# Substitutions in a nanobody designed against ParE1

The target is the toxin ParE1 from Caulobacter: MKPYRLSRRAKADLDDIWTYSEQRWGVEQAADYARELQATIEMIAEHPGMGQPDENLRAGYRRCASGSHVVFYRVGVRVEIIRVLHQSMNARAHLG

The starting nanobody, numbered sequentially along its chain, is: DVQLVESGGGLVQPGGSLRLSCAASESIFNDIIMAWYRQGPGEQRELVAVIMPTGGTGYADSVKGRFTISRDNAKNMVYLLMSNLRPEDTAVYYCNRYNRDPWGQGTQVTVSS

Predicted complex (target, then binder):
């Protein structure tokens, strides 16, 4: 598995998703969803070019969908996961 | 790949406590969702507990209130503190990055009088 980093805000995003999902659907379904998100992040680390460029949001940013969420990342020496936001959220408002 | 080594199992009486440990081989462990599973004799492996990179946790109903998952990112360790153990908790316990190959050898916990 190629190395990657979760930003402080991306970690908080994952915790929020976990809390919501666990409360709504129980631990097993929430864990299945969390596994899907983690698998997407690992695939991004292996294949950093797979997501769509998101230059309008910020130069060098890319996005990749996973379930009902979008993983925002940038490529440097290693992949950095910037945010994991619900597909209905305004990315510009949340990338501060 | 991340290699995982479970330890801390043993024989304990009902009502007793044990702390299981899981050592990871790579520092990227700190950004990985981790889980404990268990497999009793003749049974399928089942989820016990899960921990998110920032510390959010979840538990199977059968262990809520008795088990606590935690992580020490500085040491690349995940723990399972098991309290008020019951005979039905007897199993091989595995840590894993949530149902993903590879699996470790596990650590045996036996709860018996």
């Amino acid at each position: 598995m190629k190395p990657y980093r979760l930003s402080r805000r991306a970690k908080a995003d994952l915790d929020d998703i976990w809390t919501y999902s666990e409360q709504r659907w129980g631990v097993e379904q929430a864990a299945d969803y969390a596994r899907e998100l983690q698998a997407t992040i690992e695939m991004i680390a292996e294949h950093p070019g797979m997501g769509q460029p998101d230059e309008n949001l910020r130069a060098g940013y890319r996005r990749c969908a996973s379930g009902s969420h979008v993983v925002f990342y940038r490529v440097g020496v290693r992949v950095e996961i910037i945010r994991v936001l619900h597909q209905s959220m305004n990315a510009r408002a949340h990338l501060g | 790949d991340v290699q995982l080594v479970e330890s801390g199992g043993g024989l304990v009486q009902p009502g007793g406590s044990l702390r299981l440990s899981c050592a990871a081989s790579e520092s990227i462990f700190n950004d990985i969702i981790m889980a404990w599973y268990r497999q009793g004799p003749g049974e399928q492996r089942e989820l016990v507990a899960v921990i998110m990179p920032t510390g959010g946790t979840g538990y199977a109903d059968s262990v809520k209130g008795r088990f606590t998952i935690s992580r020490d990112n500085a040491k690349n360790m995940v723990y399972l503190l098991m309290s008020n153990l019951r005979p039905e908790d007897t199993a091989v316990y595995y840590c894993n990055r949530y149902n993903r190959d590879p699996w470790g050898q596990g650590t045996q916990v036996t709860v018996s009088s």

Every structure and every change in binding described here comes from computer prediction, not from measurement.

Mutant 1. V50N and Y59L, both in CDR2 of the starting design, cause a large predicted loss in affinity. Asn50 still lies against target Trp18, but a polar amide probably suits that ring less well than valine does. Position 59 only grazes target Val27, before and after. Farther off, binder Tyr98 loses its hydrogen bonds to target Asp32. Neither substitution can be blamed alone, and the starting design remains the template.

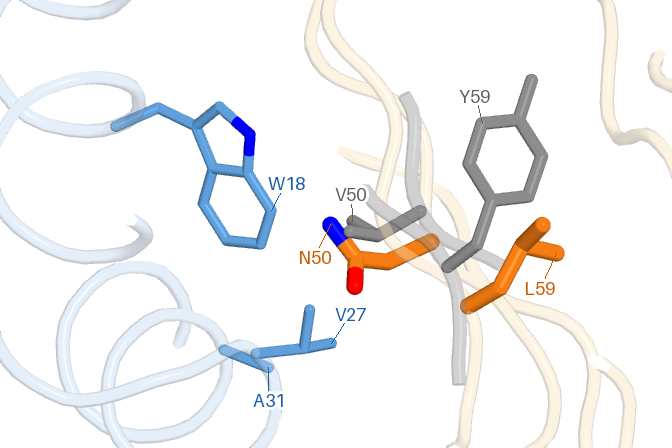
V50N and Y59L near target Trp18, Val27 and Ala31, with old side chains in gray, new ones in orange and target residues in blue. These views use one predicted model apiece and draw its polar contacts as dashes; the text goes by what most predictions agree on, which may be fewer bonds.

Mutant 2. With T54D and G56F in CDR2, predicted affinity decreases. Binder Thr54 hydrogen-bonds to target Asp15, whereas Asp54 sets one negative charge beside another. Phe56 rests against target Asp15 and Trp18, but the backbone hydrogen bond between binder Thr57 and Trp18 disappears. Either charge repulsion or added bulk could be responsible.

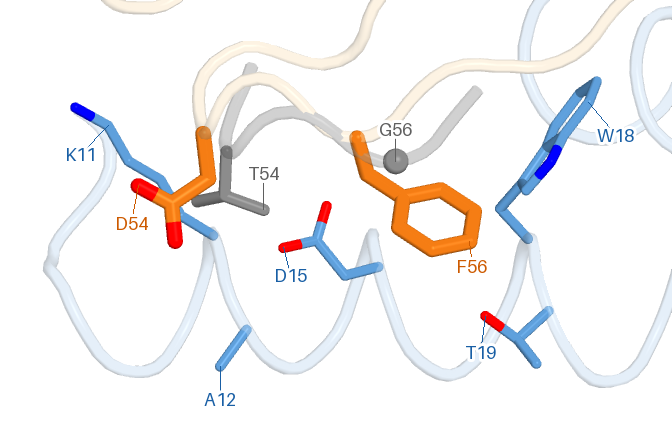
T54D and G56F beside target Lys11, Asp15 and Trp18.

Mutant 3. I33L in CDR1 and G56R in CDR2 leave predicted binding about the same. Arg56 forms a salt bridge with target Asp15 and a hydrogen bond with target Thr19. Leu33, however, loses the isoleucine's close contact with target Ala34 and Gln38, along with its backbone hydrogen bond to Gln38. A gain and a loss may be cancelling, and neither substitution is kept.

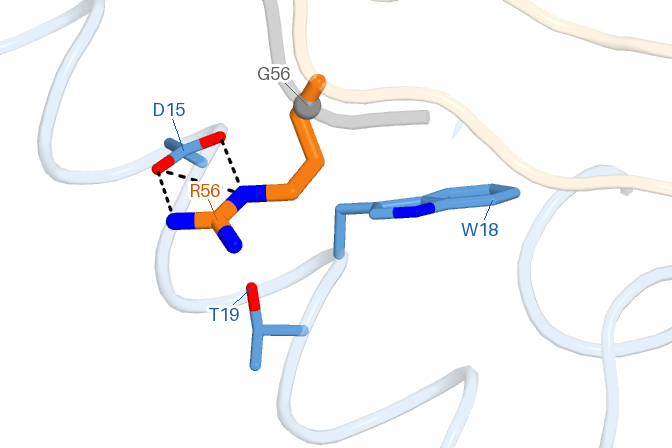
G56R with target Asp15, Trp18 and Thr19.

Mutant 4. G56F on its own makes predicted binding weaker. The ring meets target Asp15, which glycine hardly reaches, but offers the carboxylate no hydrogen bond donor. Binder Thr57 again loses its bond to target Trp18, suggesting that the ring disturbs the loop. Phenylalanine is thus enough for a loss like that of mutant 2, leaving the cost of T54D uncertain.

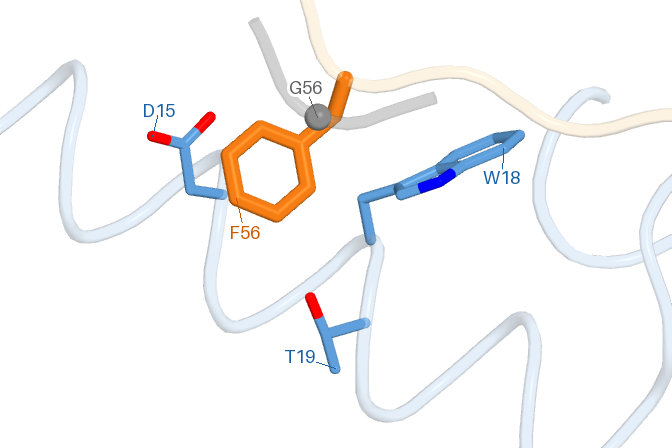
G56F with target Asp15, Trp18 and Thr19.

Mutant 5. G56S gives a predicted gain. Ser56 hydrogen-bonds to target Asp15 and fits against target Trp18. Its small hydroxyl-bearing side chain appears to satisfy the carboxylate without crowding the loop. The gain comes despite binder Ile28 leaving target Met1 and binder Tyr98 losing its bond to the backbone of target Asp32. This mutant becomes the template.

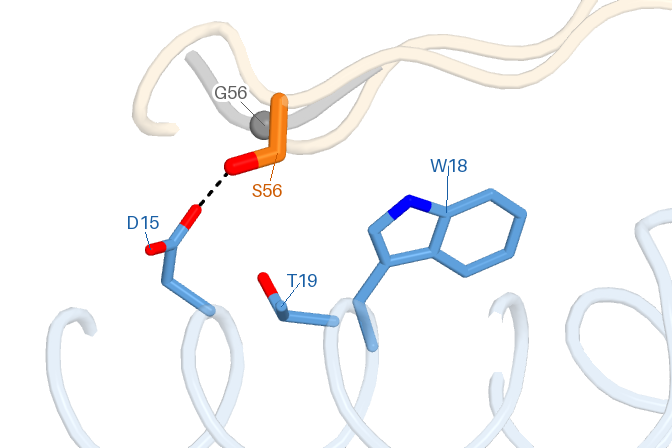
G56S with target Asp15, Trp18 and Thr19.

Mutant 6. When T57A and G58D are introduced into CDR2, predicted affinity decreases sharply. Ala57 has no lasting contact with the target, so the backbone bond to target Trp18 is gone. Asp58 makes its own hydrogen bond to Trp18, but brings a negative charge close to target Glu22. Repulsion and the loss of glycine's flexibility are plausible causes, though the two substitutions are not separated.

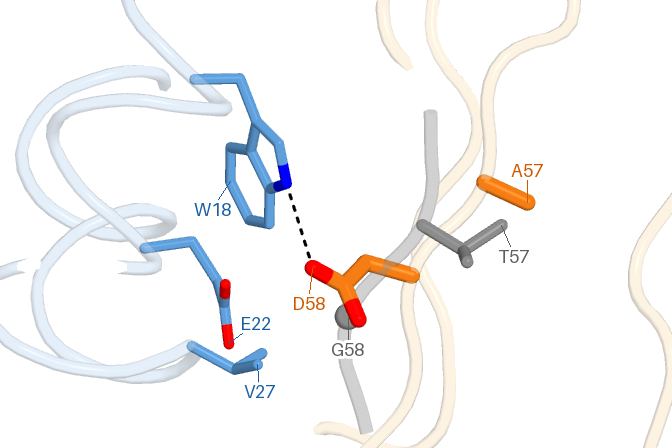
T57A and G58D near target Trp18, Glu22 and Val27.

Mutant 7. S56Y produces a large predicted loss. Tyr56 keeps contact with target Asp15 and Trp18 but gives up serine's hydrogen bond to Asp15, and binder Thr57 loses its bond to Trp18. Tyrosine also has a hydroxyl, but presumably holds it too far out. As with phenylalanine, a rigid aromatic ring seems a poor fit here.

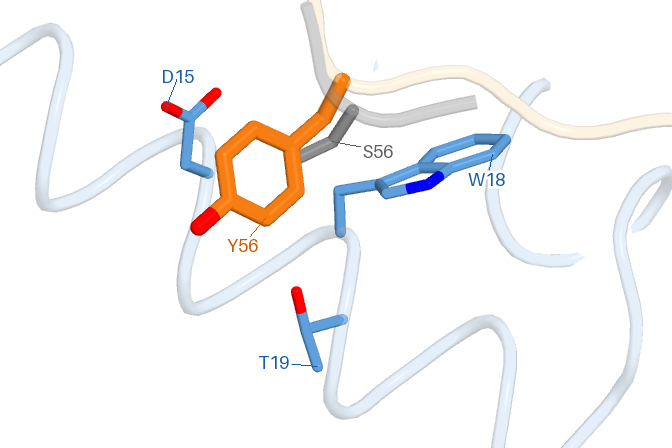
S56Y with target Asp15, Trp18 and Thr19.

Mutant 8. Y98H in CDR3 has little effect on predicted affinity. Tyr98 lies along target Ala31, Asp32 and Arg35 and hydrogen-bonds to Asp32. His98 instead bonds to the backbone of Ala31 and Arg35 and reaches target Ala34. The exchange appears even, suggesting that the bond to Asp32 is replaceable. The template keeps tyrosine.

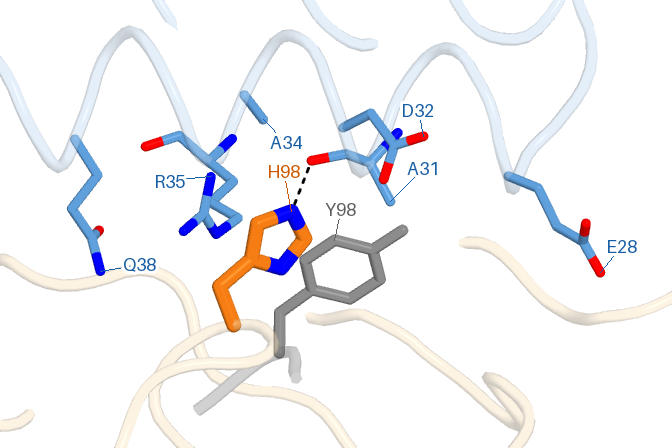
Y98H beside target Ala31, Asp32, Ala34 and Arg35.

Mutant 9. Predicted binding is weaker with I32T in CDR1. In the template, Ile32 touches target Leu14 and Gln38 and makes a backbone hydrogen bond to Gln38. Thr32 only brushes target Tyr4, Gln38 and Glu42. The smaller, more polar side chain probably fills this site too poorly to hold the loop against the helix.

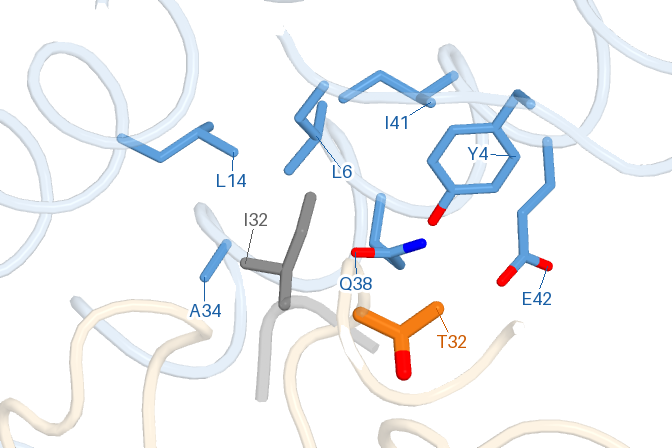
I32T among target Tyr4, Leu14, Gln38 and Glu42.

Mutant 10. D31T, also in CDR1, decreases predicted affinity. In the template's model, Asp31 sits near the like charge of target Glu42, while Thr31 hydrogen-bonds to target Tyr4 and touches target Leu6. These contacts look favorable and do not explain the result. In several other models Asp31 forms a salt bridge with target Lys11, so losing that option may matter.

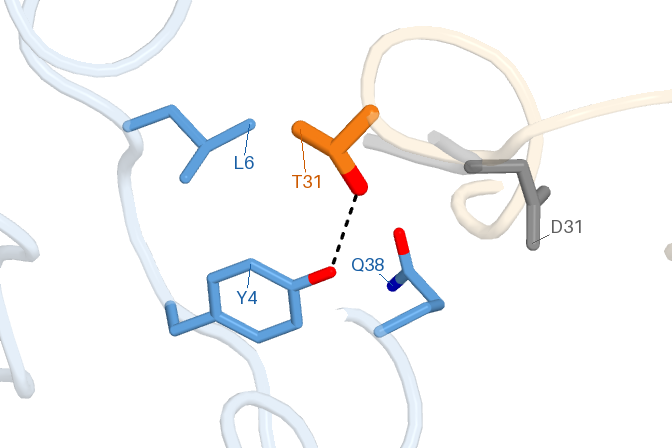
D31T with target Tyr4, Leu6 and Gln38.

Mutant 11. T57K in CDR2 and Y98M in CDR3 together increase predicted affinity. Lys57 gives up the backbone bond to target Trp18 and only skims Trp18 and Glu22, so that bond is evidently dispensable. Met98 keeps contact with target Ala31 and Arg35 but drops the bond to target Asp32, and binder Asp31 gains a salt bridge with target Lys11. Lysine may suit the acidic surroundings and flexible methionine the helix surface, but neither can be credited alone. Both enter the template.

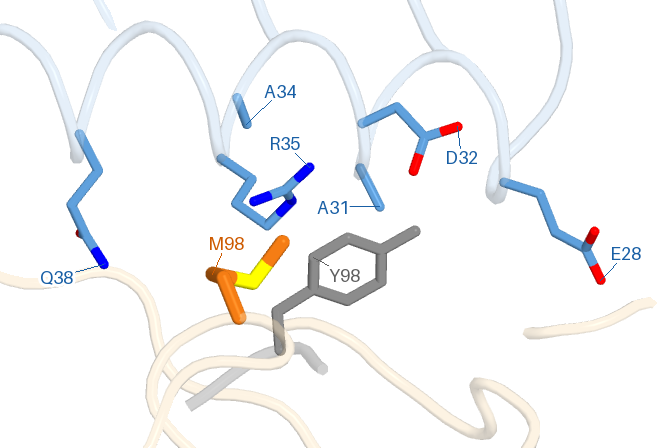
Y98M beside target Ala31, Asp32 and Arg35.

Mutant 12. The CDR1 pair I28L and I33L brings a predicted loss. Leu28 extends the contact with target Pro3 to Lys2 and Tyr4, while Leu33 keeps the backbone bond to target Gln38 but loses its packing against Ala34 and Gln38. Binder Asp31 also loses its backbone bond to Tyr4, and binder Met52 parts from target Leu14. The altered branching may shift the loop enough to loosen neighboring contacts.

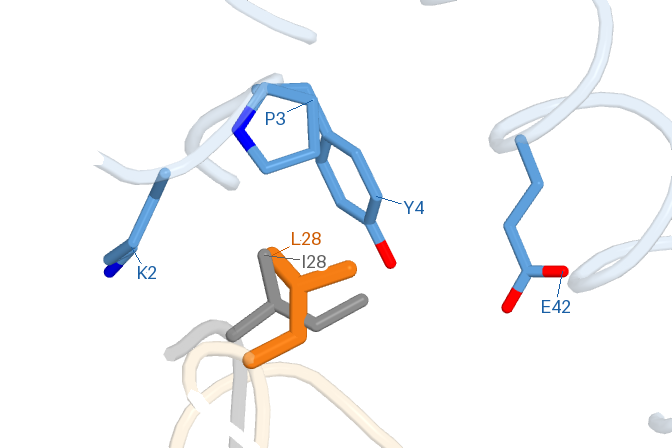
I28L near target Lys2, Pro3 and Tyr4.

Mutant 13. Combining P53I and S56T in CDR2 makes predicted binding stronger. Ile53, like the proline it replaces, rests against target Lys11, whose long hydrocarbon stem suits a nonpolar partner. Thr56 retains the hydrogen bond to target Asp15 and adds close packing against it. Elsewhere, binder Ser27 gains contact with target Lys2 and binder Ile33 leaves target Ala34. A snugger CDR2 may explain the gain, which belongs to the pair, and both join the template.

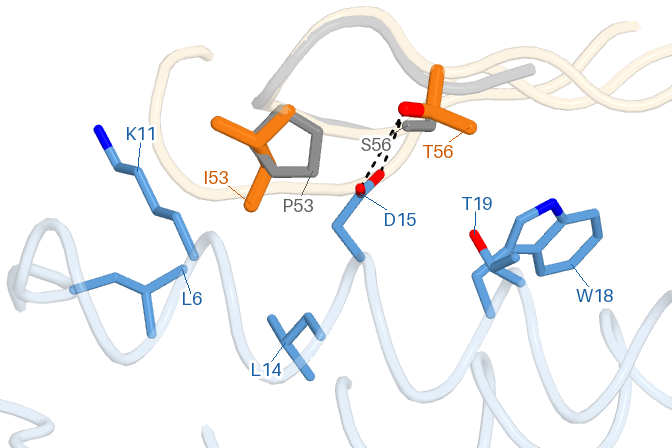
P53I and S56T with target Lys11, Leu14, Asp15 and Trp18.

Mutant 14. With I32K and I33F in CDR1, predicted affinity is essentially unchanged. Lys32 keeps contact with target Gln38 and adds Tyr4 and Glu42. Phe33 reaches target Leu14, Ala34 and Gln38 while preserving the backbone bond. Binder Ser27 and Ile28, however, let go of target Lys2 and Pro3, which may offset the new contacts. The template stays as it is.

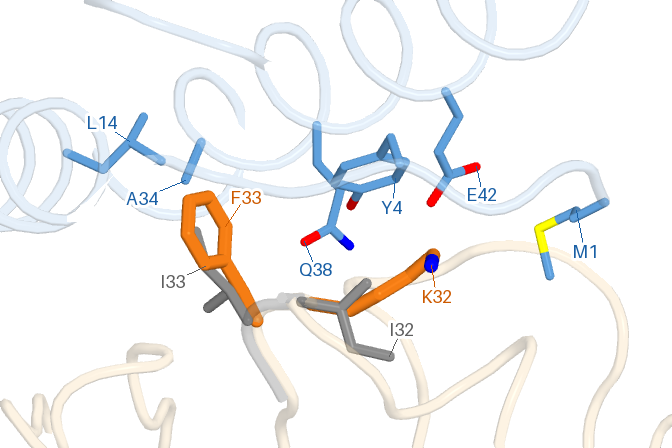
I32K and I33F among target Tyr4, Leu14, Ala34, Gln38 and Glu42.

Mutant 15. I32W in CDR1 and I53W in CDR2 lead to weaker predicted binding. Trp32 leaves target Gln38 for Leu14, Ala34 and Leu37, and Trp53 scarcely meets target Lys11. Binder Ile33 loses its backbone bond to Gln38, and binder Asp31 its bond to the backbone of target Leu6. Together, the two large rings seem to push the nanobody out of position.

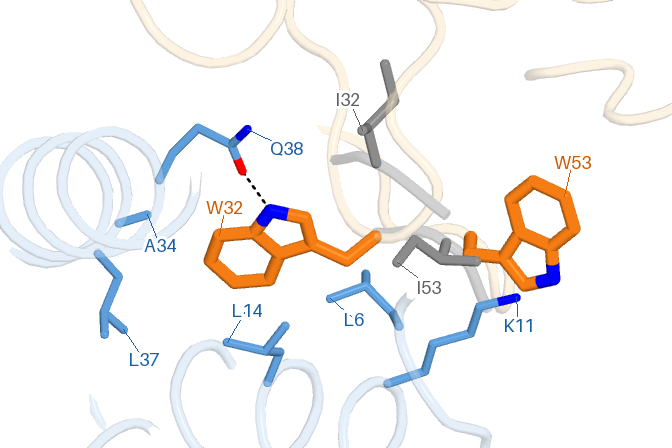
I32W and I53W near target Lys11, Leu14, Ala34, Leu37 and Gln38, with the old binder laid onto the new pose.

Mutant 16. I32L in CDR1 and N99Q in CDR3 make no clear difference to predicted binding. Leu32 meets target Gln38 as isoleucine does, consistent with their similar size and chemistry. Gln99 loses the asparagine's backbone bond to target Arg35, while binder Arg97 gains one to Gln38, perhaps in compensation. Neither substitution is carried forward.

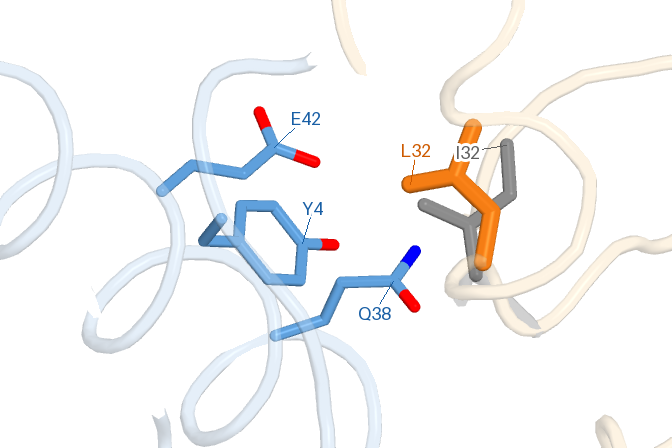
I32L with target Tyr4, Gln38 and Glu42.

Mutant 17. After S27G in CDR1 and I53V in CDR2, predicted affinity holds steady. Val53 keeps the contact with target Lys11 and adds target Leu6, so a smaller branched side chain seems adequate. Gly27 loses serine's contact with target Lys2, and binder Ile28 comes away from target Lys2, Pro3 and Tyr4. The template is unchanged.

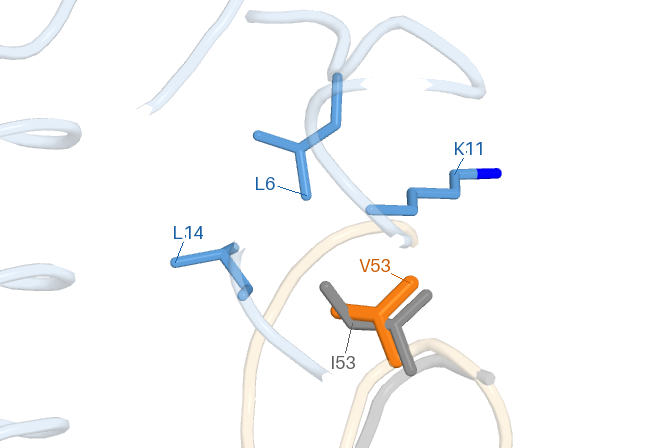
I53V with target Leu6, Lys11 and Leu14.

Mutant 18. S27W in CDR1 is about neutral for predicted binding. Trp27 leaves target Lys2 and only glances off target Glu42, and binder Ile28 again loses its contacts with target Lys2, Pro3 and Tyr4. Their loss at no clear cost suggests that this edge of the interface contributes little. The substitution is not kept.

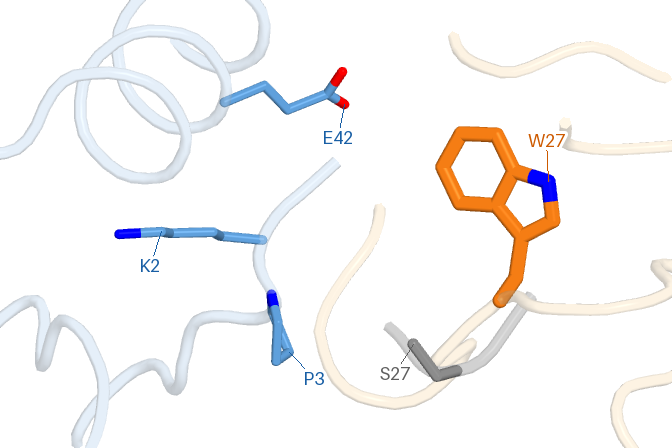
S27W near target Lys2, Pro3 and Glu42.

The best design overall is mutant 13, which carries P53I, G56T, T57K and Y98M and shows a large predicted gain over the start, with a confidently modelled interface.

Its sequence is: DVQLVESGGGLVQPGGSLRLSCAASESIFNDIIMAWYRQGPGEQRELVAVIMITGTKGYADSVKGRFTISRDNAKNMVYLLMSNLRPEDTAVYYCNRMNRDPWGQGTQVTVSS

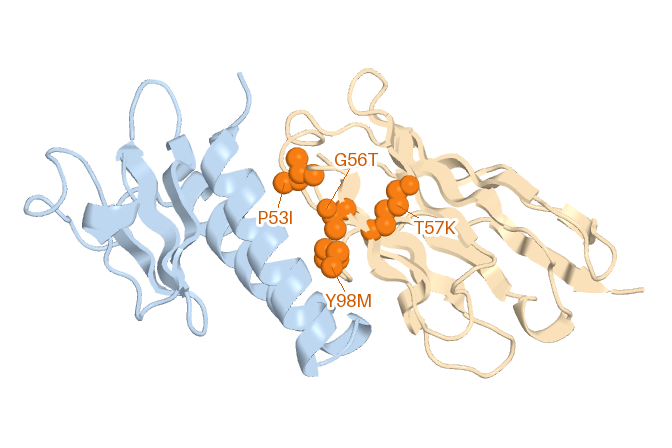
The whole final complex, with the target in pale blue, the binder in pale orange and the side chains that differ from the start as orange spheres.

Against ParE1, the predictions favor a CDR2 that fits closely along the helix bearing target Lys11, Leu14, Asp15 and Trp18. Binder Val50 and Met52 supply nonpolar cover for Trp18, a modest aliphatic side chain at 53 meets Lys11, and small hydroxyl-bearing residues at 54 and 56 hydrogen-bond to Asp15. Position 56 gives the clearest evidence, with serine an improvement on its own and aromatic rings consistently unfavorable.

In CDR1, the predictions favor aspartate at 31, which pairs with target Lys2 and Lys11 and bonds to the strand at Tyr4 and Leu6. They also favor a side chain about the size of isoleucine at 32 and a backbone bond from 33 to target Gln38. In CDR3, Met98, favored together with Lys57 in CDR2, lies against target Ala31 and Arg35. Binder Arg97 and Arg100 form salt bridges with target Glu42, though neither is varied here.

The substitutions to avoid are phenylalanine or tyrosine at 56 and threonine at 31 or 32. On the weaker evidence of paired substitutions, the predictions also disfavor acidic residues facing target Asp15 or Glu22, a polar residue at 50, and tryptophans at 32 and 53.